# Fitting a nanobody to a goby Pim-2-like kinase

A surface that mixes aromatic rings, charged side chains and exposed backbone poses an awkward chemical problem. A binder has to cover the oily patches closely while offering new partners to the polar groups it takes away from water. Here that surface is a stretch of helices and loops on the serine/threonine-protein kinase pim-2-like from Gobiidae, and the binder is a nanobody.

Target sequence, possibly one domain of the protein: MIVKVSQGNCPAMISLLDCYELPEEVILVMEWPVPSMDLYDYKEFNGGVLEEAEAKVILRQMVEASSQMHNSGVFHRDLKLKNILVETDHSYPKVRVIDFGCGCLVKEGPYNYYSGTIGKAPPEWHSSKGYSAEPTTVFHLGALLYSLLHQNSFNTLSYLWRNKGFSWRLSEKCRHFLKSCLAEDPDDRPSFEQLLRHPWLL

Starting nanobody: QVQLVQSGGGLVQAGGSLRLSCAASVRSVEIVRTGWYRQAPGKQRELVADIIGPVMTIYADSGKGRFTISRDNAKNTVYLQMNRLKPEDTAVYYCHAKYRRGSVERAWGQGTQVTVSS

The predicted pose of the binder on its target:
Amino acid sequence: MIVKVSQGNCPAMISLLDCYELPEEVILVMEWPVPSMDLYDYKEFNGGVLEEAEAKVILRQMVEASSQMHNSGVFHRDLKLKNILVETDHSYPKVRVIDFGCGCLVKEGPYNYYSGTIGKAPPEWHSSKGYSAEPTTVFHLGALLYSLLHQNSFNTLSYLWRNKGFSWRLSEKCRHFLKSCLAEDPDDRPSFEQLLRHPWLL
Amino acid sequence: QVQLVQSGGGLVQAGGSLRLSCAASVRSVEIVRTGWYRQAPGKQRELVADIIGPVMTIYADSGKGRFTISRDNAKNTVYLQMNRLKPEDTAVYYCHAKYRRGSVERAWGQGTQVTVSS
Repeated sequence: MIVKVSQGNCPAMISLLDCYELPEEVILVMEWPVPSMDLYDYKEFNGGVLEEAEAKVILRQMVEASSQMHNSGVFHRDLKLKNILVETDHSYPKVRVIDFGCGCLVKEGPYNYYSGTIGKAPPEWHSSKGYSAEPTTVFHLGALLYSLLHQNSFNTLSYLWRNKGFSWRLSEKCRHFLKSCLAEDPDDRPSFEQLLRHPWLL
Repeated sequence: QVQLVQSGGGLVQAGGSLRLSCAASVRSVEIVRTGWYRQAPGKQRELVADIIGPVMTIYADSGKGRFTISRDNAKNTVYLQMNRLKPEDTAVYYCHAKYRRGSVERAWGQGTQVTVSS
């Protein structure tokens, strides 16, 4: 997965440096930017909630990276705070996607086995045991944004059953972005192209 | 507790420039991030610009391309250079710092009025 995306010119990807096949394991040697921290630690280091302007810089990169990964045929399936590094030596929070261990090839039609963090599985997995690549990644992007803007991490079932509310401090454009990505019906979620043109990201 | 003292601000015509300053009085704490918020009458306080660590900056859309945040570590002072000011930039501007003393805490400056006339 990571080799295929790296060859597809995806700059937000961690590059594979070397690979060792051993009798009972495979060792991958990856590019690791220094200084960096994962986005979960970055959020906590900054007091547990990011400002909308900062989250926007991160999400724009994540939507672009997701589009590029899918265009290269790679479905990550586990986009979450811990799988994203922030490089802290740039003039903006530059992100890198890591840990493709749950990933697979993009295909038409539904996937029937969920690989990833179960608490972030999209609603259609829970209801019909099927999900598709782009709508699922869009849902994970919404879950990611939710987790950046709230003290508590996103959980799909908690979000759907308790209250689909967001912090009162968020702009209407941001709320619309979140509601769109987190739509219960996958057919109501925007495409990557529509997200890149969403007023919140402009 | 960190104390933040602001200077600058005032009345300026549209298209003009102002530089806001914010000096920290305490040097013994680790400042995690520092920058500027603003609040227009009847509106919520909103981020204008932040510096995080040594080089990272975040700008809100409202001043992007017109405002520049900078820091002088020797003086423990953060600056906001505001160019091509518009009447909609009229607000009270507050500097802030987030610092670590056990937990992450935040201090605010006293606020300074910026008024941009047409």

Every structure here is modelled, and every verdict on binding is a prediction from a computed interface score, not a measurement. Residues are numbered sequentially along each chain, without an antibody numbering scheme. Each trial makes one swap in the parent, meaning the best design so far. CDR1, CDR2 and CDR3 are the nanobody's variable loops.

## The CDR1 loop

Problem 1. What follows from changing serine 28 to glycine in CDR1?

Solution. The variant is predicted to bind more tightly and becomes the parent. Neither serine nor glycine holds a lasting contact with the target, although binder Val104, over in CDR3, now rests against target Gly47. Glycine allows more backbone shapes and may let the loops settle differently, but contacts at position 28 do not explain the gain.

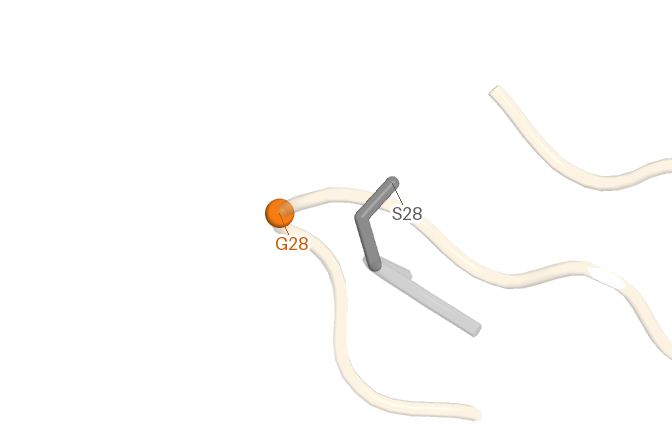
Serine 28 to glycine, with the old side chain gray and the new residue orange; target residues, blue in close-ups, are too distant to appear. These views use one predicted model apiece and draw its polar contacts as dashes; some don't hold up in repeat predictions, and the text doesn't count them.

## The CDR2 and CDR3 side chains

Problem 2. How does the design respond to swapping isoleucine 58 to tyrosine in CDR2?

Solution. It is far inferior by the score, so the parent stays. Binder Ile58 lies against target Ala53 and Glu54, both in a helix, and Pro93 in a loop. With tyrosine, the nanobody cannot be placed reliably, so its new contacts are unknown. A long, flat ring may be a poor match for this niche.

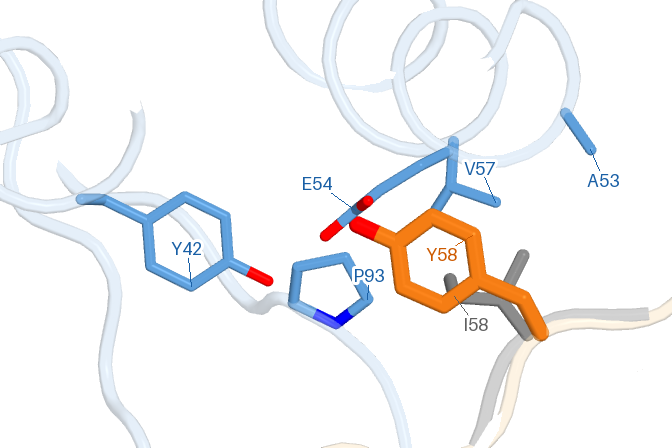
Isoleucine 58 to tyrosine, laid onto the parent's pose, with target Tyr42, Ala53, Glu54, Val57 and Pro93.

Problem 3. In CDR3, what is the effect of arginine 100 to threonine?

Solution. Predicted binding is weaker, and arginine is kept. Binder Arg100 leans on target Phe45 and forms a hydrogen bond to its backbone, whereas threonine makes no stable contact. Threonine can also donate a hydrogen bond, but it is probably too short to reach.

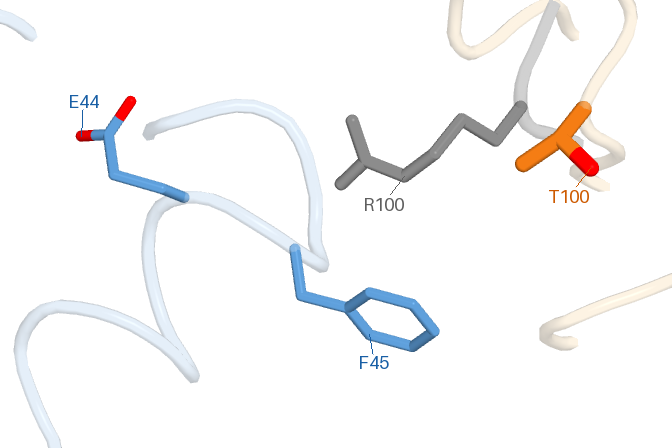
Arginine 100 to threonine, beside target Glu44 and Phe45.

Problem 4. Does changing methionine 56 to phenylalanine in CDR2 help or hurt?

Solution. This variant is predicted to bind far more weakly and is dropped. Binder Met56 nestles among target Tyr42, Thr88, Tyr92 and Pro93, while phenylalanine yields no dependable model of the complex. Aromatic neighbours can welcome another ring, but this spot may need a chain that bends as methionine does.

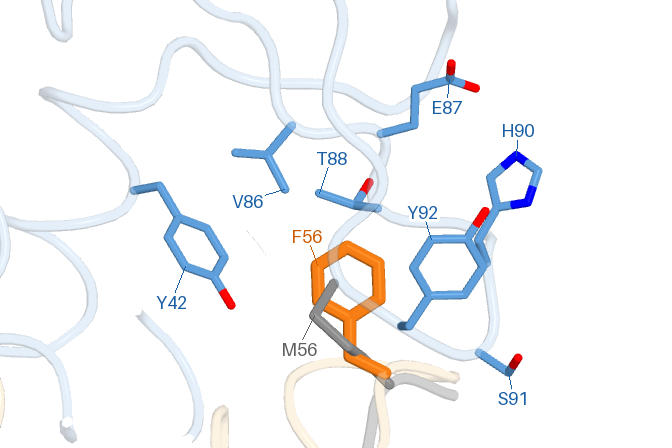
Methionine 56 to phenylalanine, with target residues including Tyr42, Thr88 and Tyr92.

Problem 5. What happens with a polar swap in CDR2, isoleucine 58 to glutamine?

Solution. By the score it is far inferior, and isoleucine stays. The parent's packing against target Ala53, Glu54 and Pro93 gives way to an uncertain binding arrangement. Burying an amide is costly unless it finds hydrogen bond partners, and this may add to the effect of losing isoleucine's shape.

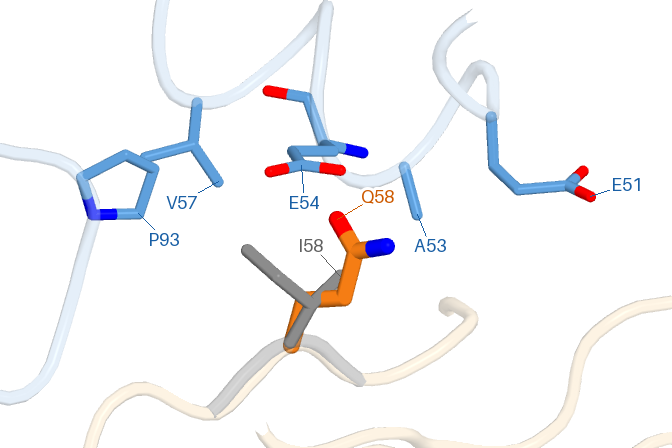
Isoleucine 58 to glutamine, overlaid on the parent's pose, near target Glu51, Ala53, Glu54 and Pro93.

Problem 6. How does isoleucine 58 to tryptophan fare?

Solution. Much weaker binding is predicted, so the parent is unchanged. Tryptophan offers plenty of nonpolar surface, yet no trustworthy placement emerges. Its double ring probably cannot fit where binder Ile58 sits, between the target's helix and Pro93.

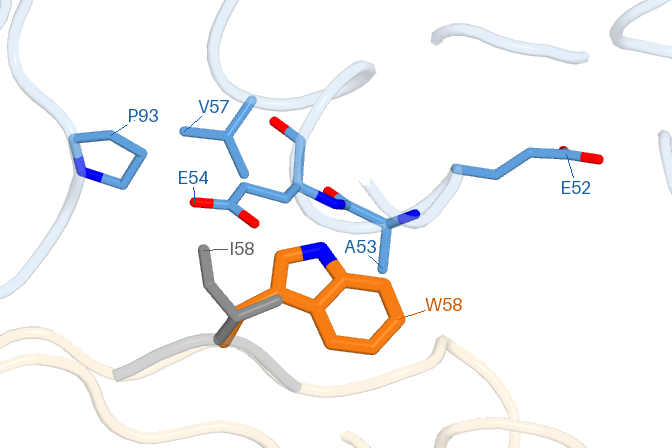
Isoleucine 58 to tryptophan, laid onto the parent's pose, near target Ala53, Glu54, Val57 and Pro93.

Problem 7. What comes of swapping methionine 56 to tyrosine?

Solution. The design is far inferior by the score, and methionine remains. The parent's fit against target Tyr42, Thr88, Tyr92 and Pro93 has no reliable counterpart in the variant. Tyrosine fares like phenylalanine, which suggests that adding a hydroxyl does not make up for an ill-fitting ring.

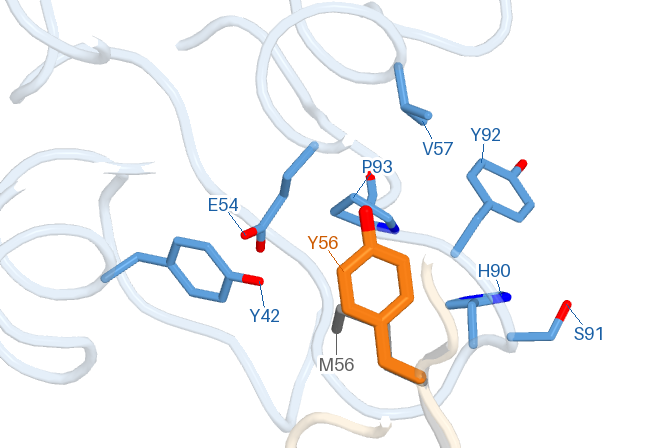
Methionine 56 to tyrosine, overlaid on the parent's pose, among target Tyr42, Glu54, Tyr92 and Pro93.

## Around target Phe45 and Gly47

Problem 8. In CDR1, valine 32 to leucine adds one carbon. What does it do?

Solution. The variant is predicted to bind more weakly and is set aside. Binder Val32 touches target Phe45 and Asn46 at the end of a helix, while leucine touches only Phe45. Leucine branches one carbon farther from the backbone than valine does, a shape that may suit this position less well.

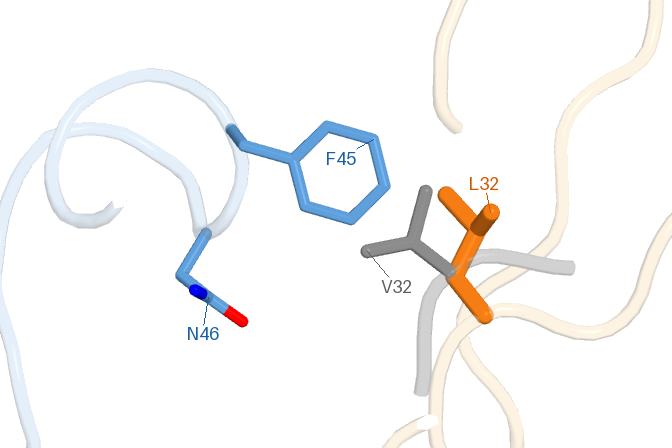
Valine 32 to leucine, beside target Phe45 and Asn46.

Problem 9. Which way does valine 104 to lysine, in CDR3, move the design?

Solution. Lysine is inferior by the score, so valine is retained. Both side chains rest on target Gly47, and the contacts alone do not account for the difference. One possibility is that lysine pays for confining a flexible, charged chain without gaining a charged partner.

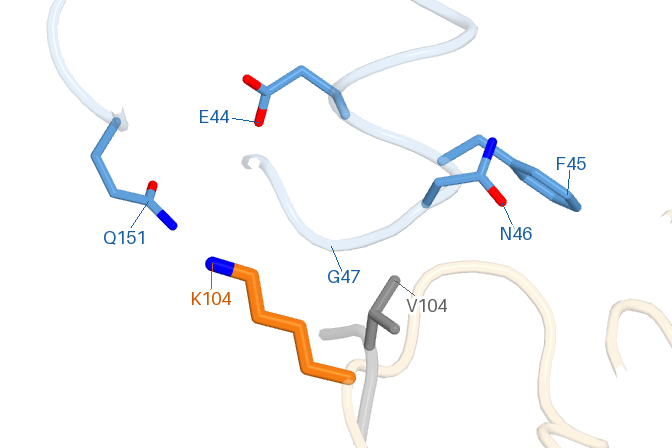
Valine 104 to lysine, with target Glu44, Phe45, Asn46, Gly47 and Gln151.

## Around target Pro93

Problem 10. Swapping isoleucine 58 to leucine keeps the same atoms in CDR2 and moves a branch. What is the result?

Solution. Predicted binding is far weaker, and the parent stands. Even this isomer leaves the complex without a credible arrangement, where isoleucine fits against target Ala53, Glu54 and Pro93. Size and polarity cannot explain that. Taken with tyrosine, glutamine and tryptophan, it suggests a need for isoleucine's particular shape, or for the extended backbone it favors.

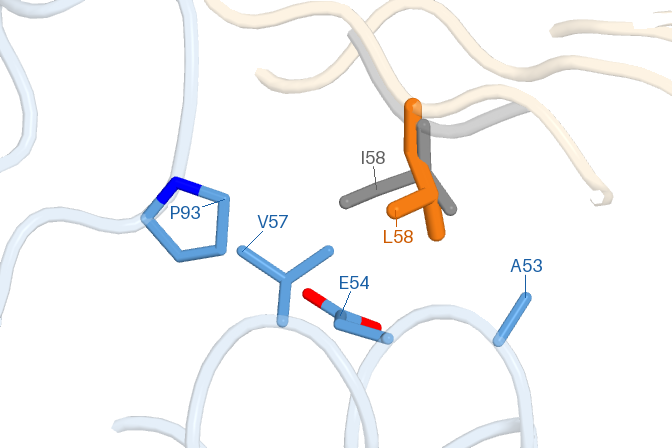
Isoleucine 58 to leucine, with target Ala53, Glu54, Val57 and Pro93.

Problem 11. What about methionine 56 to leucine, a nonpolar side chain of similar size?

Solution. It is far inferior by the score and is not kept. Methionine's contacts with target Tyr42, Thr88, Tyr92 and Pro93 again give way to a model too uncertain to read. Since two rings and a branched chain all lose heavily, the slender, unbranched form of binder Met56 is probably what matters.

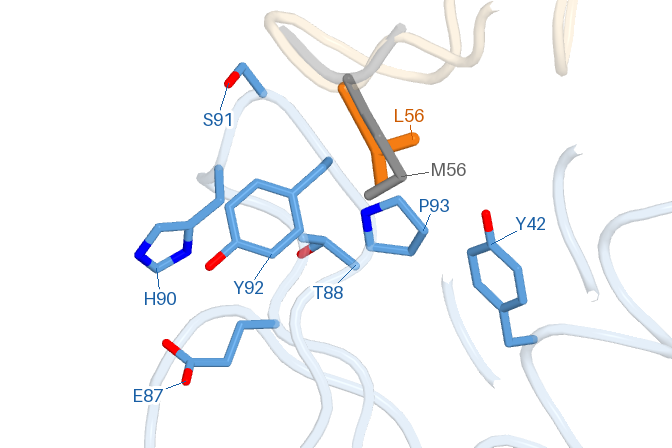
Methionine 56 to leucine, with target residues including Tyr42, Thr88, Tyr92 and Pro93.

## The target's helical face

Problem 12. Back in CDR1, how does valine 32 to isoleucine compare with the parent?

Solution. It is predicted to bind more tightly, so Ile32 joins Gly28 in the new parent. Valine touches target Phe45 and Asn46, while isoleucine touches only Phe45, just as leucine does. The contact partners therefore do not explain the gain. Isoleucine may succeed by adding nonpolar surface while keeping valine's branch at the beta carbon, next to the backbone.

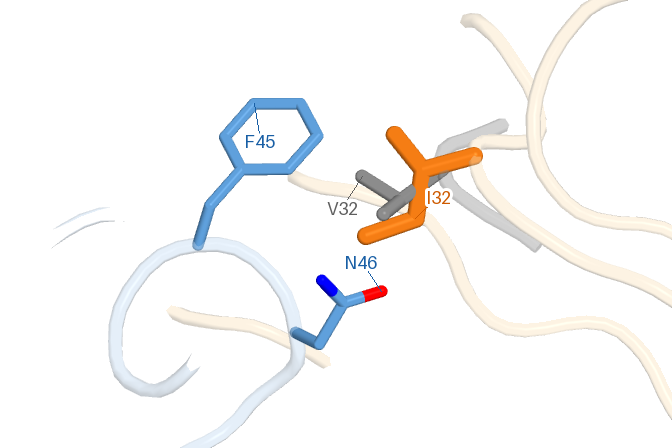
Valine 32 to isoleucine, beside target Phe45 and Asn46.

Problem 13. Next door in CDR1, what does arginine 33 to glutamate bring?

Solution. The variant is far inferior by the score, and arginine stays. Binder Arg33 lies against target Asn46, donates a hydrogen bond to it, and forms a salt bridge with target Glu54. The glutamate variant cannot be positioned with confidence. Reversing the charge probably turns attraction to Glu54 into repulsion, and it also removes the hydrogen bond donor.

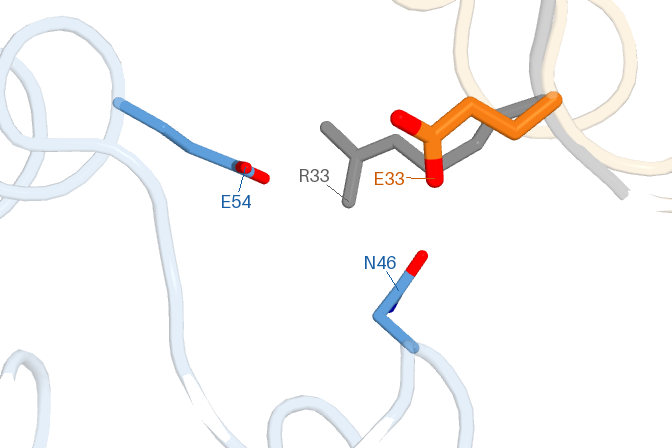
Arginine 33 to glutamate, laid onto the parent's pose, with target Asn46 and Glu54.

Problem 14. What is the effect of isoleucine 52 to methionine in CDR2?

Solution. This design is superior by the score, and Met52 is carried forward. Isoleucine only grazes target Tyr42, Asn46 and Glu54, whereas methionine settles against Tyr42, Phe45 and Asn46. Its longer, pliable chain and polarizable sulfur plausibly suit those aromatic rings. Binder Arg33 also gains a hydrogen bond to target Tyr42, and binder Val104 now reaches target Asn46, so part of the benefit may be indirect.

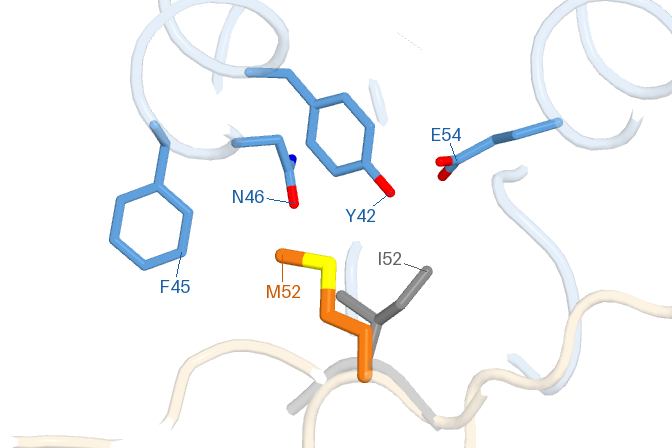
Isoleucine 52 to methionine, with target Tyr42, Phe45, Asn46 and Glu54.

Problem 15. With binder Met52 in place, how does isoleucine 32 to leucine fare?

Solution. Weaker binding is predicted, and isoleucine is kept. Both isomers contact target Phe45, so the partner does not distinguish them. Leucine now trails both valine and isoleucine, in different parents, which supports the inference that this position prefers beta branching.

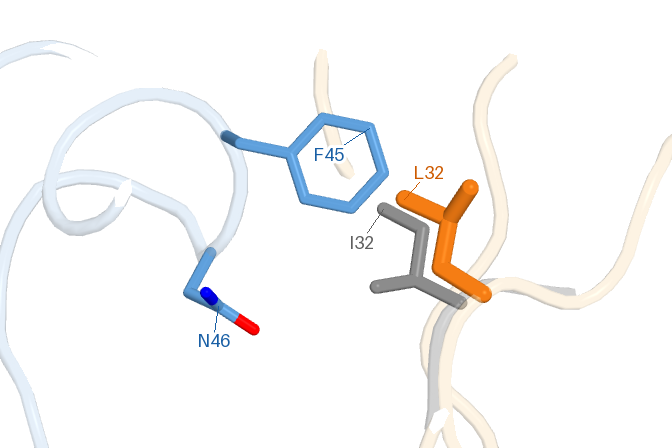
Isoleucine 32 to leucine, beside target Phe45 and Asn46.

Problem 16. What happens on swapping arginine 100 to methionine in CDR3?

Solution. By the score the variant is inferior, so arginine remains. Methionine lies against target Phe45 but cannot make arginine's hydrogen bond to that residue's backbone, and binder Val104 loses its contact with target Asn46. Threonine and methionine both give up the hydrogen bond, suggesting that it is worth more here than nonpolar contact alone.

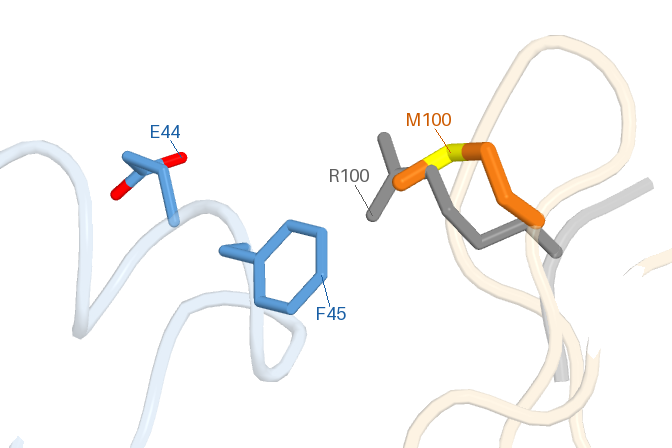
Arginine 100 to methionine, beside target Glu44 and Phe45.

Problem 17. How does the design respond to tyrosine 59 to histidine in CDR2?

Solution. Predicted binding is about the same, and the parent keeps tyrosine. Either ring merely brushes target Ala53, so there is probably little interaction to gain or lose, even right beside the sensitive binder Ile58.

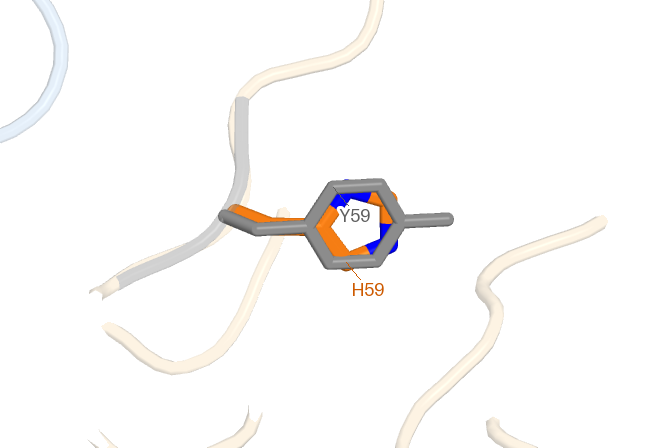
Tyrosine 59 to histidine, with no target residue near enough to be drawn.

## The whole interface

The best design carries three swaps: serine 28 to glycine, valine 32 to isoleucine and isoleucine 52 to methionine. It is predicted to bind far more tightly than the starting nanobody, and its interface is modelled with confidence.

Final nanobody: QVQLVQSGGGLVQAGGSLRLSCAASVRGVEIIRTGWYRQAPGKQRELVADIMGPVMTIYADSGKGRFTISRDNAKNTVYLQMNRLKPEDTAVYYCHAKYRRGSVERAWGQGTQVTVSS

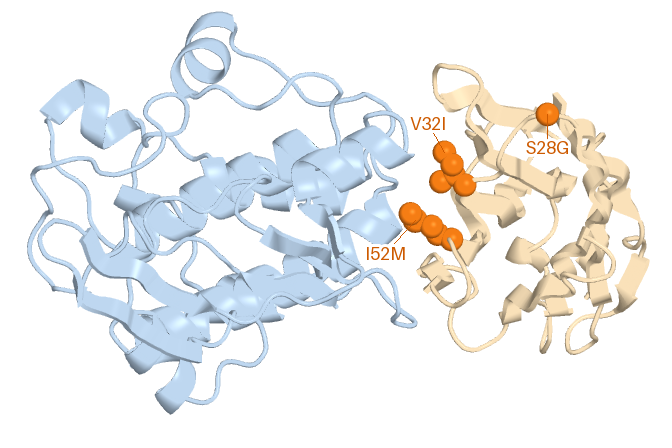
The final complex, with the target pale blue, the binder pale orange and the side chains that differ from the start as orange spheres.

Several binder contacts appear in both the starting and final models but go untested. In the framework, Tyr37 and Leu47 meet target Glu51, Gln44 rests on target Trp168, and Asp61 forms a salt bridge with target Lys56. In the loops, Thr57 pairs backbone to backbone with target Ser91, and Lys98 forms a hydrogen bond to the backbone of target Asn46.

The predictions favor a binder with closely matched nonpolar shapes around target Pro93: an unbranched methionine at position 56 and isoleucine at 58. Around target Phe45, they favor methionine at binder position 52 and a beta-branched residue at 32, with isoleucine the best of those tried. They also favor arginine at 33, to pair with target Glu54, and at 100, to reach the backbone of target Phe45. Glycine at binder position 28 and valine at 104 are preferred for less clear reasons, while 59 accepts either tyrosine or histidine.

The binder swaps to avoid, by the same predictions, are aromatic rings at 56 or 58, glutamine at 58, a negative charge at 33, lysine at 104 and replacements that give up the hydrogen bond at 100. Leucine is disfavored at 32, 56 and 58 alike, so this target appears to need the shape of a nonpolar side chain matched as carefully as its chemistry.